# Nanobody replacements against a DUF6894 family protein

The target was a DUF6894 family protein from Alphaproteobacteria, or possibly one domain of it.

Target sequence: MPRFFMHLVDGVDRILDPEGVEMPREAVEGYALRCARDCIAGDVRRGDIDFSYRIEVRDEADRLVHRLEFKDAVTIMTAPRVRPGTASSRSG

Starting nanobody, numbered sequentially along the chain: EVQLVESGGGLVQAGESLRLSCAASGSISSINQAGWYRQPPGKQREGVAAIRGGIFLSYAESVKGRFAISKANAKNTVYLQMNSLRPEDTAVYYCKVRNRGVYYWGQGTQVTVSS

Predicted starting complex, target first:
């Protein structure tokens, strides 16, 4: 099982993953997404949304395998939408 | 504004342990990202340990296996447990906390390890 290291980077500082996690290569993107979303959720509970981070995933040879910007880990919706057919299909 | 106060430094013998504390106060509800840095005599400040959330942990190679960073959110406090201390660990230790994109530093606490 290959080992991948999930480094947290914000352009000022880095928090390196010293141990890494064993997983198949195809699981890397989903794992990075969950890591980013866990961080974002914690920030939201504190009243903040902070997209200044990214996760850089590296293999045992220190090669970049995947890069995930926090802004790409979630979708922001700021306005409701009313679908044209939905309102007309609701009868009382 | 956020204020950070380090404590727990002192003079110890090689092989002994110390636990540093960094208490945060002011406009901060909880600590999410923090780190410890040190400045040895006559040298530049260097990173020692860092934590973000519960899953991102980093240590300088020279302290791996001997030092542990942790935090207690209920106390707004970050800790550095320093075991098996060596004379080369002698330094002023500073905590750094990131809050809403801004990094804050403590005043430093002196750790002196004699042989």

All structures and effects on binding were computed from predicted models of the interface, and none was measured.

## 1. N32→E/R98→V

In the binder's CDR1, N32 hydrogen-bonded to target D43 and lay against R46. CDR3 residue R98 formed salt bridges with target D10 and D50, hydrogen-bonded to S52 and Y53, and packed against Y53. When N32→E/R98→V was modeled, the complex was destabilized, and no reliable pose emerged. Valine removed a positive charge from an acidic site, while glutamate put a negative one near target D43. Either could have been responsible.

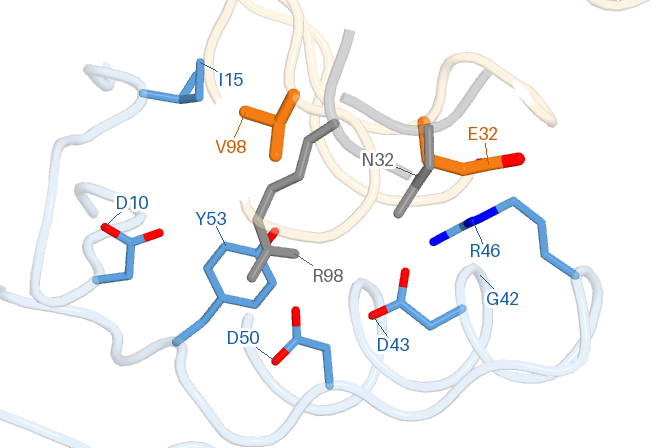
N32→E/R98→V near target D10, D43, R46, D50 and Y53, with old side chains gray, new ones orange and target residues blue. Dashes in these pictures mark polar contacts in a single prediction; only those that persist from model to model count as bonds in the text.

## 2. I31→D/R98→I

Binder I31, in CDR1, only grazed target R46, while R98 bridged target D10 and D50. Scored against the parent sequence, the candidate was predicted to bind worse, and its placement was uncertain. Isoleucine could supply neither salt bridges nor side-chain hydrogen bonds, a plausible cause, although the aspartate's effect was not separated.

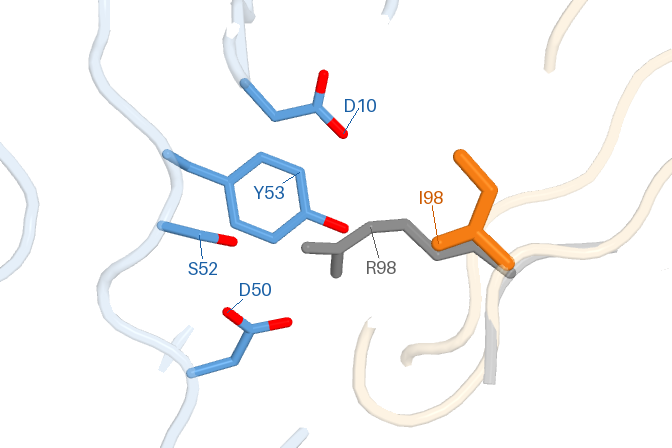
R98→I, overlaid on the parent's pose, near target D10, D50, S52 and Y53.

## 3. F56→I/S58→R

In CDR2, binder F56 sat in a hydrophobic patch formed by target M6, L8, I15, C39 and I55. Binder S58 touched target I15 and L16 and hydrogen-bonded to the L16 backbone. The predicted effect of the pair was weaker binding, with no dependable pose. Isoleucine may have underfilled the patch, or arginine's charge may have suited the nonpolar neighbors poorly.

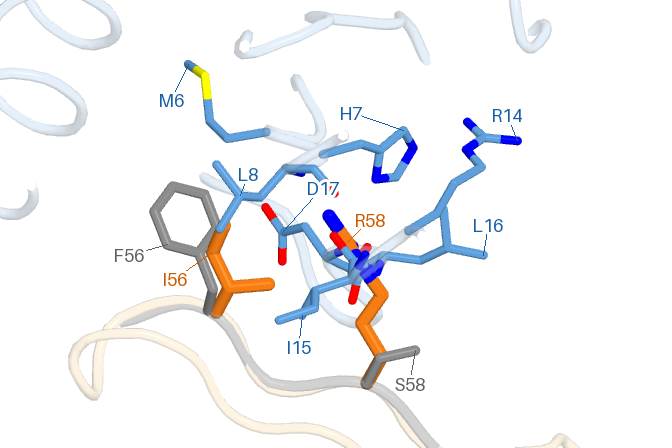
F56→I/S58→R, overlaid on the parent's pose, near target M6, L8, I15 and L16.

## 4. Y103→K

The binder's Y103, in CDR3, hydrogen-bonded to target D10 and rested against V12. Introduced alone, Y103→K was predicted to impair binding, and the complex could not be modeled with confidence. Despite the nearby aspartates, a positive charge was apparently no substitute for a ring that packed while holding a hydroxyl toward D10.

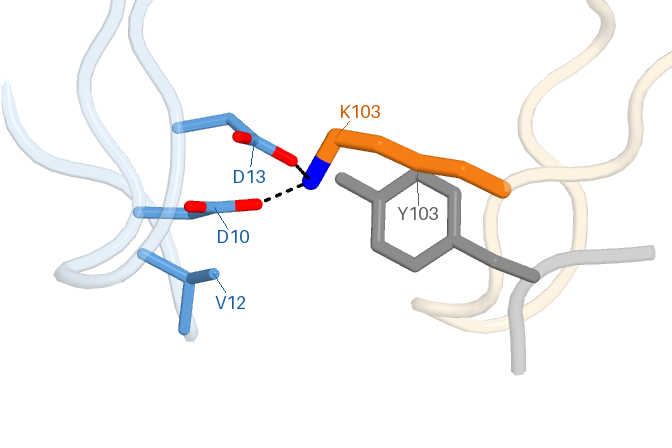
Y103→K near target D10, V12 and D13.

## 5. S30→T

Binder S30, in CDR1, formed a hydrogen bond with target R46. The candidate with S30→T roughly matched the parent sequence in predicted binding and was not carried forward. T30 still reached R46, through a backbone hydrogen bond, so the extra methyl group seemed to add little.

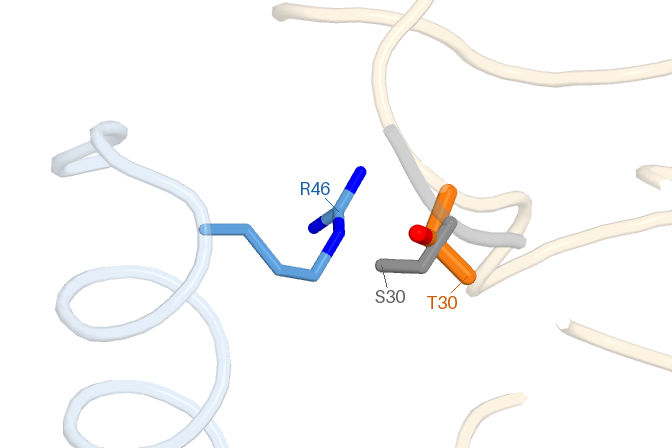
S30→T beside target R46.

## 6. S58→F/R100→N

Binder S58 lay along target I15 and L16, and CDR3 residue R100 packed against target D48 and formed a salt bridge with it. When S58→F/R100→N was modeled, the complex was destabilized and lacked a trustworthy pose. Phenylalanine had no hydroxyl for the L16 backbone, and asparagine had no charge for D48, but the result could not be assigned to either replacement.

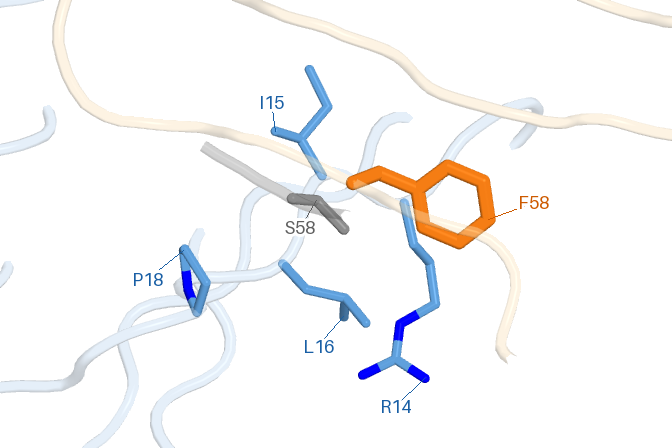
S58→F near target R14, I15, L16 and P18.

## 7. L57→F/R98→P

Binder L57, in CDR2, made only glancing contact with target I15 through P18, whereas R98 engaged target D10, D50, S52 and Y53. Predicted binding was judged worse than the parent's, and no convincing pose was found. Proline removed the charge and could also have distorted CDR3. The phenylalanine's share remained unknown.

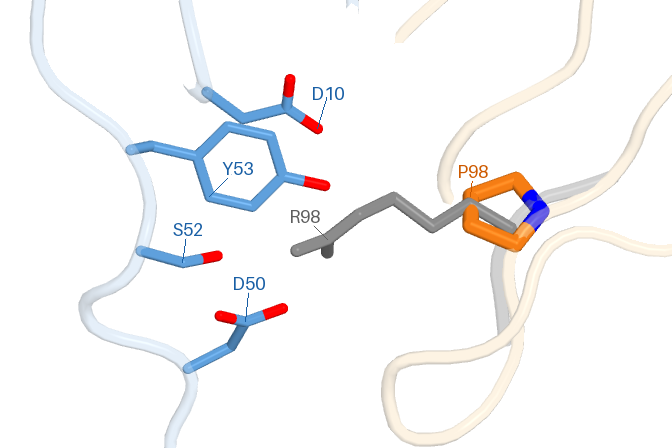
R98→P, overlaid on the parent's pose, near target D10, D50, S52 and Y53.

## 8. R98→K/Y103→A

Both of these binder residues contacted target D10, R98 through a salt bridge and Y103 through a hydrogen bond. The computed effect of replacing them together was weaker binding, and the pose was unresolved. Lysine preserved the charge, while alanine discarded both ring and hydroxyl. Given candidate 4, losing the tyrosine was a reasonable suspect, though this pair could not establish that.

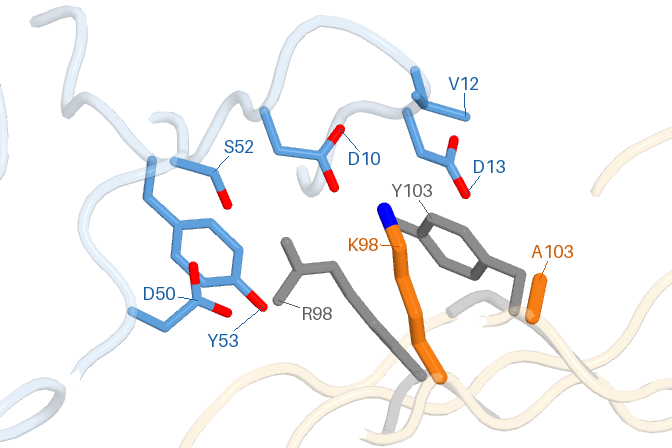
R98→K/Y103→A, overlaid on the parent's pose, near target D10, V12, D50 and Y53.

## 9. S58→K

Binder S58 contacted target I15 and L16, including the L16 backbone. On its own, S58→K was predicted to impair binding, leaving no reliable placement. Together with the arginine in candidate 3, this suggested that a long, positively charged side chain was a poor match for this largely nonpolar stretch of loop.

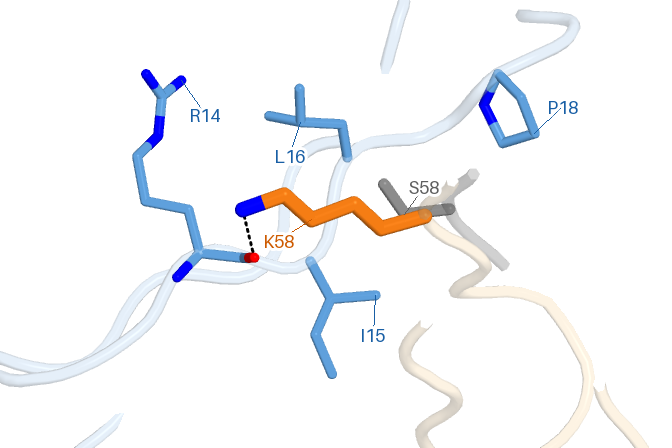
S58→K near target R14, I15, L16 and P18.

## 10. S29→T

The binder's S29, in CDR1, scarcely reached target R46. The candidate with S29→T was about level with the parent sequence in predicted binding, so the starting nanobody remained the parent. T29 was just as marginal a contact, which probably explained why this conservative replacement mattered so little.

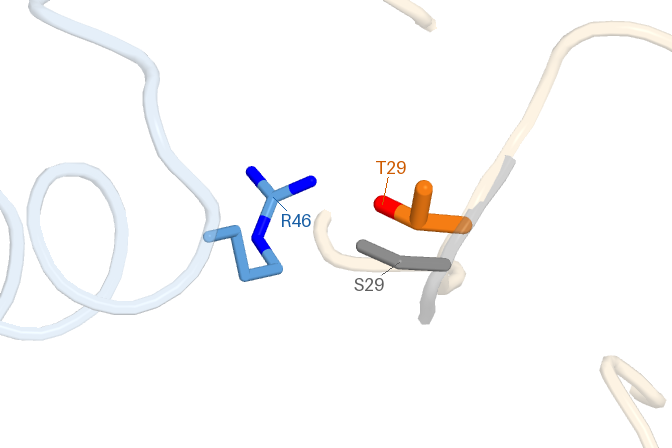
S29→T beside target R46.

## 11. I55→F

Binder I55, in CDR2, packed against C35 in a target helix. When I55→F was modeled, the complex was stabilized, and this candidate became the parent sequence.

F55 spread across target Y31, R34, C35 and D38. The broad ring probably covered helical surface that isoleucine could not reach. Neighboring contacts also shifted: the binder's G54 backbone hydrogen-bonded to target D38, F56 reached target C35, and K64 touched target P18. Meanwhile, binder F56 and S58 stopped packing against target I15, and S58 also lost its packing against L16.

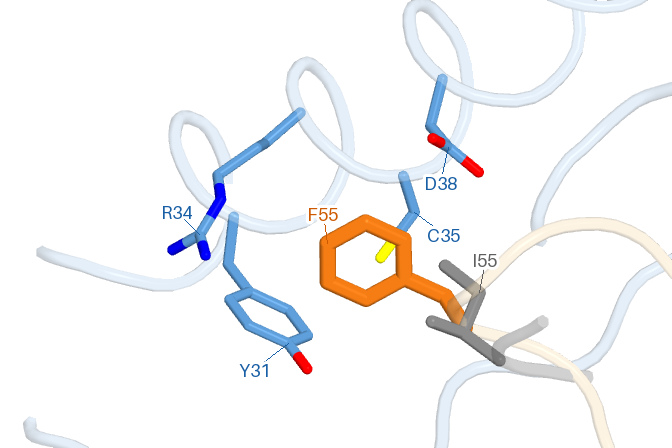
I55→F against target Y31, R34, C35 and D38.

## 12. F55→W

Binder F55 covered target Y31, R34, C35 and D38. Compared with the new parent sequence, F55→W was predicted to bind worse and gave no dependable pose. The larger, fused indole may not have fitted where a single ring lay comfortably, suggesting a limit to the useful bulk at this position.

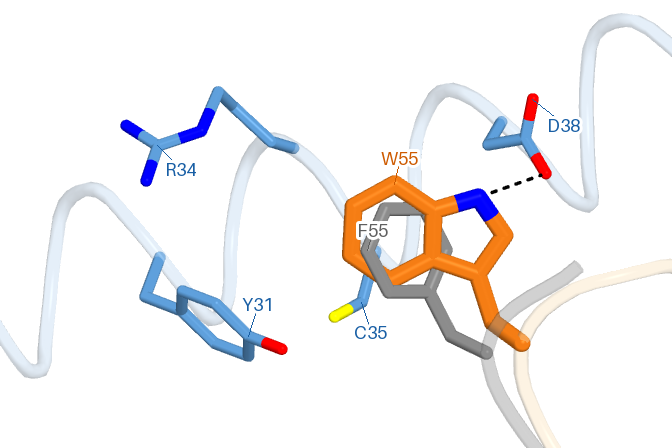
F55→W near target Y31, R34, C35 and D38.

## 13. A50→Y

The methyl group of binder A50, in CDR2, rested against target I15. The predicted effect of A50→Y was much weaker binding, and the binder could not be placed with confidence. With the target already close enough to touch alanine, there was probably no room for a tyrosine ring.

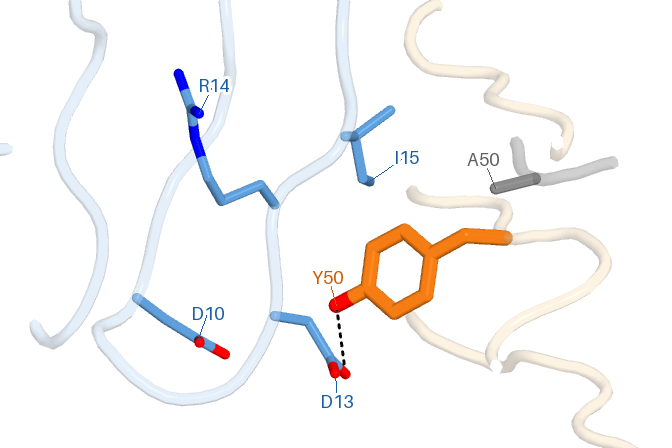
A50→Y near target D10, D13, R14 and I15.

## 14. R98→K

Binder R98 paired with target D10 and D50, hydrogen-bonded to S52 and Y53, and packed against Y53. Introduced alone, R98→K was predicted to improve binding, and it joined F55 in the parent sequence.

K98 retained all of those interactions. Elsewhere, binder F56 regained target I15, while binder N32, K64 and R100 lost their packing against target R46, P18 and D48, respectively. These contacts did not clearly explain the gain, although the compact ammonium group may have fitted better between the aspartates. The result also pointed toward Y103→A as the problem in candidate 8, albeit in a slightly different parent.

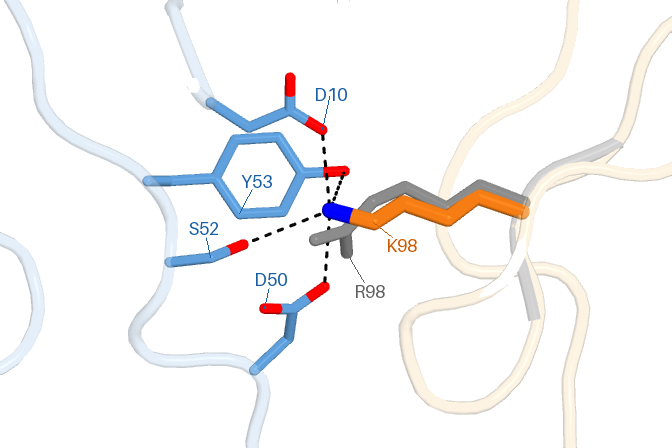
R98→K among target D10, D50, S52 and Y53.

## 15. G54→S/N99→V

Binder G54, in CDR2, hydrogen-bonded to target D38 through its backbone, and CDR3 residue N99 had no persistent target contact. The candidate with G54→S/N99→V was predicted to outbind the parent sequence, and both replacements were carried forward.

S54 kept the backbone bond and added a side-chain hydrogen bond to D38, whose carboxylate was a natural partner for a hydroxyl. V99 made no lasting contact either. Serine offered the more visible explanation, but valine could have influenced the shape of CDR3, and neither was tested alone.

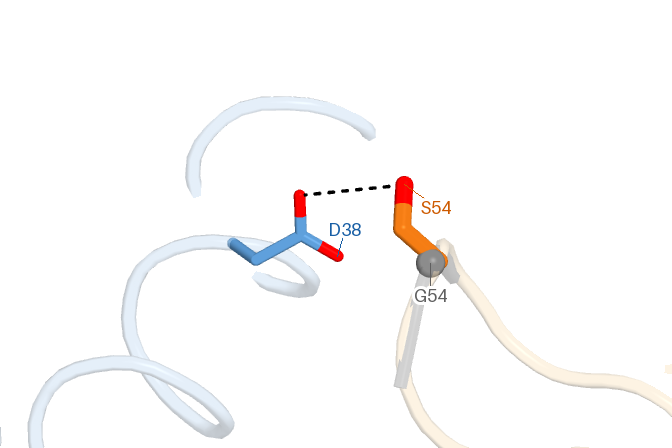
G54→S beside target D38.

## 16. N32→S/S58→W

In this parent, binder N32 only brushed target D43, R46, D50 and Y53, while S58 retained its hydrogen bond to the target's L16 backbone. When N32→S/S58→W was modeled, the complex was stabilized, and the candidate became the parent sequence.

S32 packed against target R46. W58 gave up the hydrogen bond and lay against target L16 and P18, while binder Y103 lost some packing against target D13. Leucine and proline offered a suitable nonpolar surface for an indole, which may have outweighed the lost bond. The two contributions were not separated, and phenylalanine at 58 had been part of an unfavorable pair, so aromatic character alone was no guarantee.

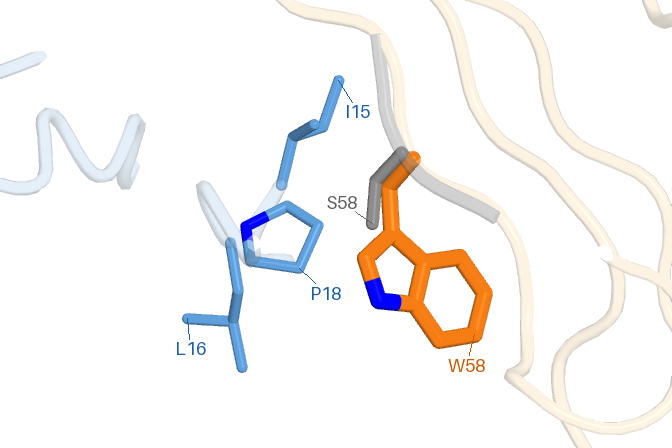
S58→W near target I15, L16 and P18.

## 17. I51→L/Y103→F

Binder I51, in CDR2, grazed target I15. Binder Y103 hydrogen-bonded to target D10 and packed against D10 and V12. Predicted binding for this pair was judged far worse than the parent's.

L51 remained a marginal contact, and F103 only skimmed target D10 and D13. Hydrogen bonds from binder Y37 to target D13 and from binder R52 to target Y53 also disappeared. Every replacement tried at 103 had removed the hydroxyl and accompanied weaker predicted binding, suggesting that it anchored the ring. An effect of L51 could not be excluded.

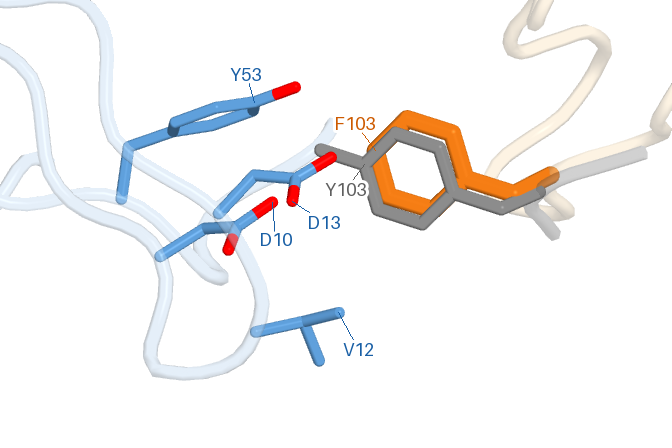
Y103→F near target D10, V12, D13 and Y53.

## 18. S29→Y/G53→Y

Binder S29 by then hydrogen-bonded to target D48, and CDR2 residue G53 made only faint contact with target D38. The computed effect of S29→Y/G53→Y was much weaker binding.

Y29 had no stable target contact. The binder's new Y53 packed against target L8, C39, D43 and F70 and hydrogen-bonded to D43, and binder F55 reached C39. However, binder S32 lost target R46, R52 lost C39, and S54 lost its backbone bond to D38. The inserted ring may have displaced established interactions or strained a turn that needed glycine, and the missing S29 bond may have added to the cost.

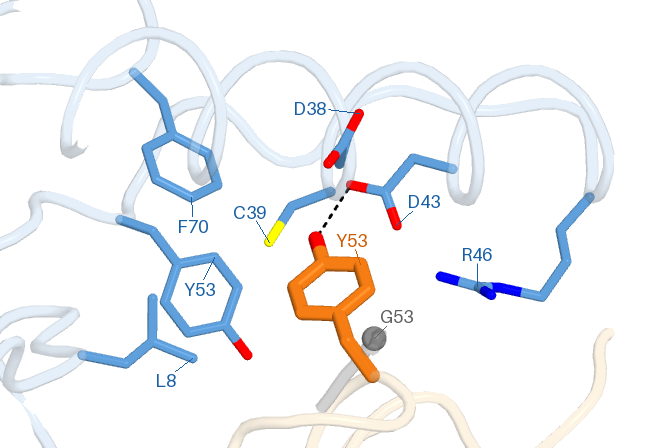
G53→Y near target L8, D38, C39, D43 and F70.

## 19. Q33→V/F55→H

Binder Q33, in CDR1, packed against target I15 and Y53 and hydrogen-bonded to Y53. Binder F55 covered the target helix from Y31 to D38. Introduced together, Q33→V/F55→H was predicted to impair binding severely.

V33 hardly reached either partner. H55 touched target C35 and D38 and hydrogen-bonded to D38, but no longer covered Y31 or R34. Binder S54 lost both bonds to D38, and R52 lost its bond to target Y53. Valine was probably too short and nonpolar, and histidine may have traded broad packing for competition with S54. Their separate costs were unknown.

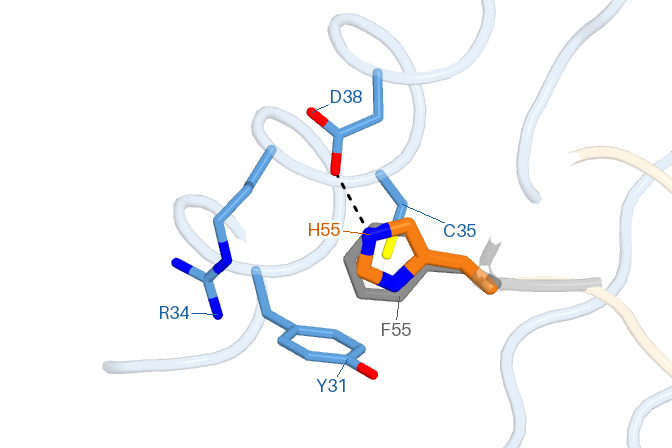
F55→H near target Y31, R34, C35 and D38.

## Overall design and target preferences

The best design was candidate 16, carrying N32→S/G54→S/I55→F/S58→W/R98→K/N99→V. It had a confidently modeled interface and was predicted to bind far better than the starting nanobody.

Final sequence: EVQLVESGGGLVQAGESLRLSCAASGSISSISQAGWYRQPPGKQREGVAAIRGSFFLWYAESVKGRFAISKANAKNTVYLQMNSLRPEDTAVYYCKVKVRGVYYWGQGTQVTVSS

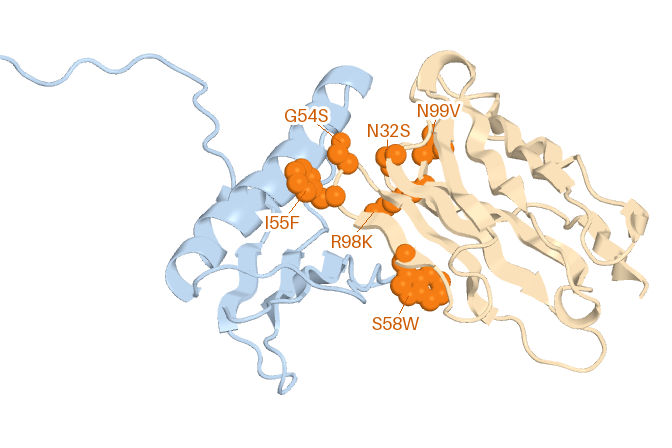
The final complex, with the target pale blue, the binder pale orange and side chains that differ from the start shown as orange spheres.

The predictions favored aromatic packing from CDR2. Binder F55 covered the helix around target C35, F56 occupied the patch around target M6, L8 and I15, and W58 lay against target L16 and P18. Size mattered: phenylalanine was preferred to both isoleucine and tryptophan at 55, and alanine to tyrosine at 50.

Around that core, the favored design met the target's aspartates with positive charges and hydroxyls. Binder K98 paired with target D10 and D50, K96 with D13, and R52 with D43, although the last two were never varied. Binder Y103, S54, S29 and framework Y37 hydrogen-bonded to target D10, D38, D48 and D13, respectively, while Q33 held target Y53.

The predictions argued against bulk at binder position 50, positive charge at 58 and loss of the tyrosine at 103. On the more limited evidence of paired replacements, they also favored keeping a positive charge at 98, glycine at 53, glutamine at 33 and phenylalanine at 56. New contacts were not enough when they came at the expense of established ones.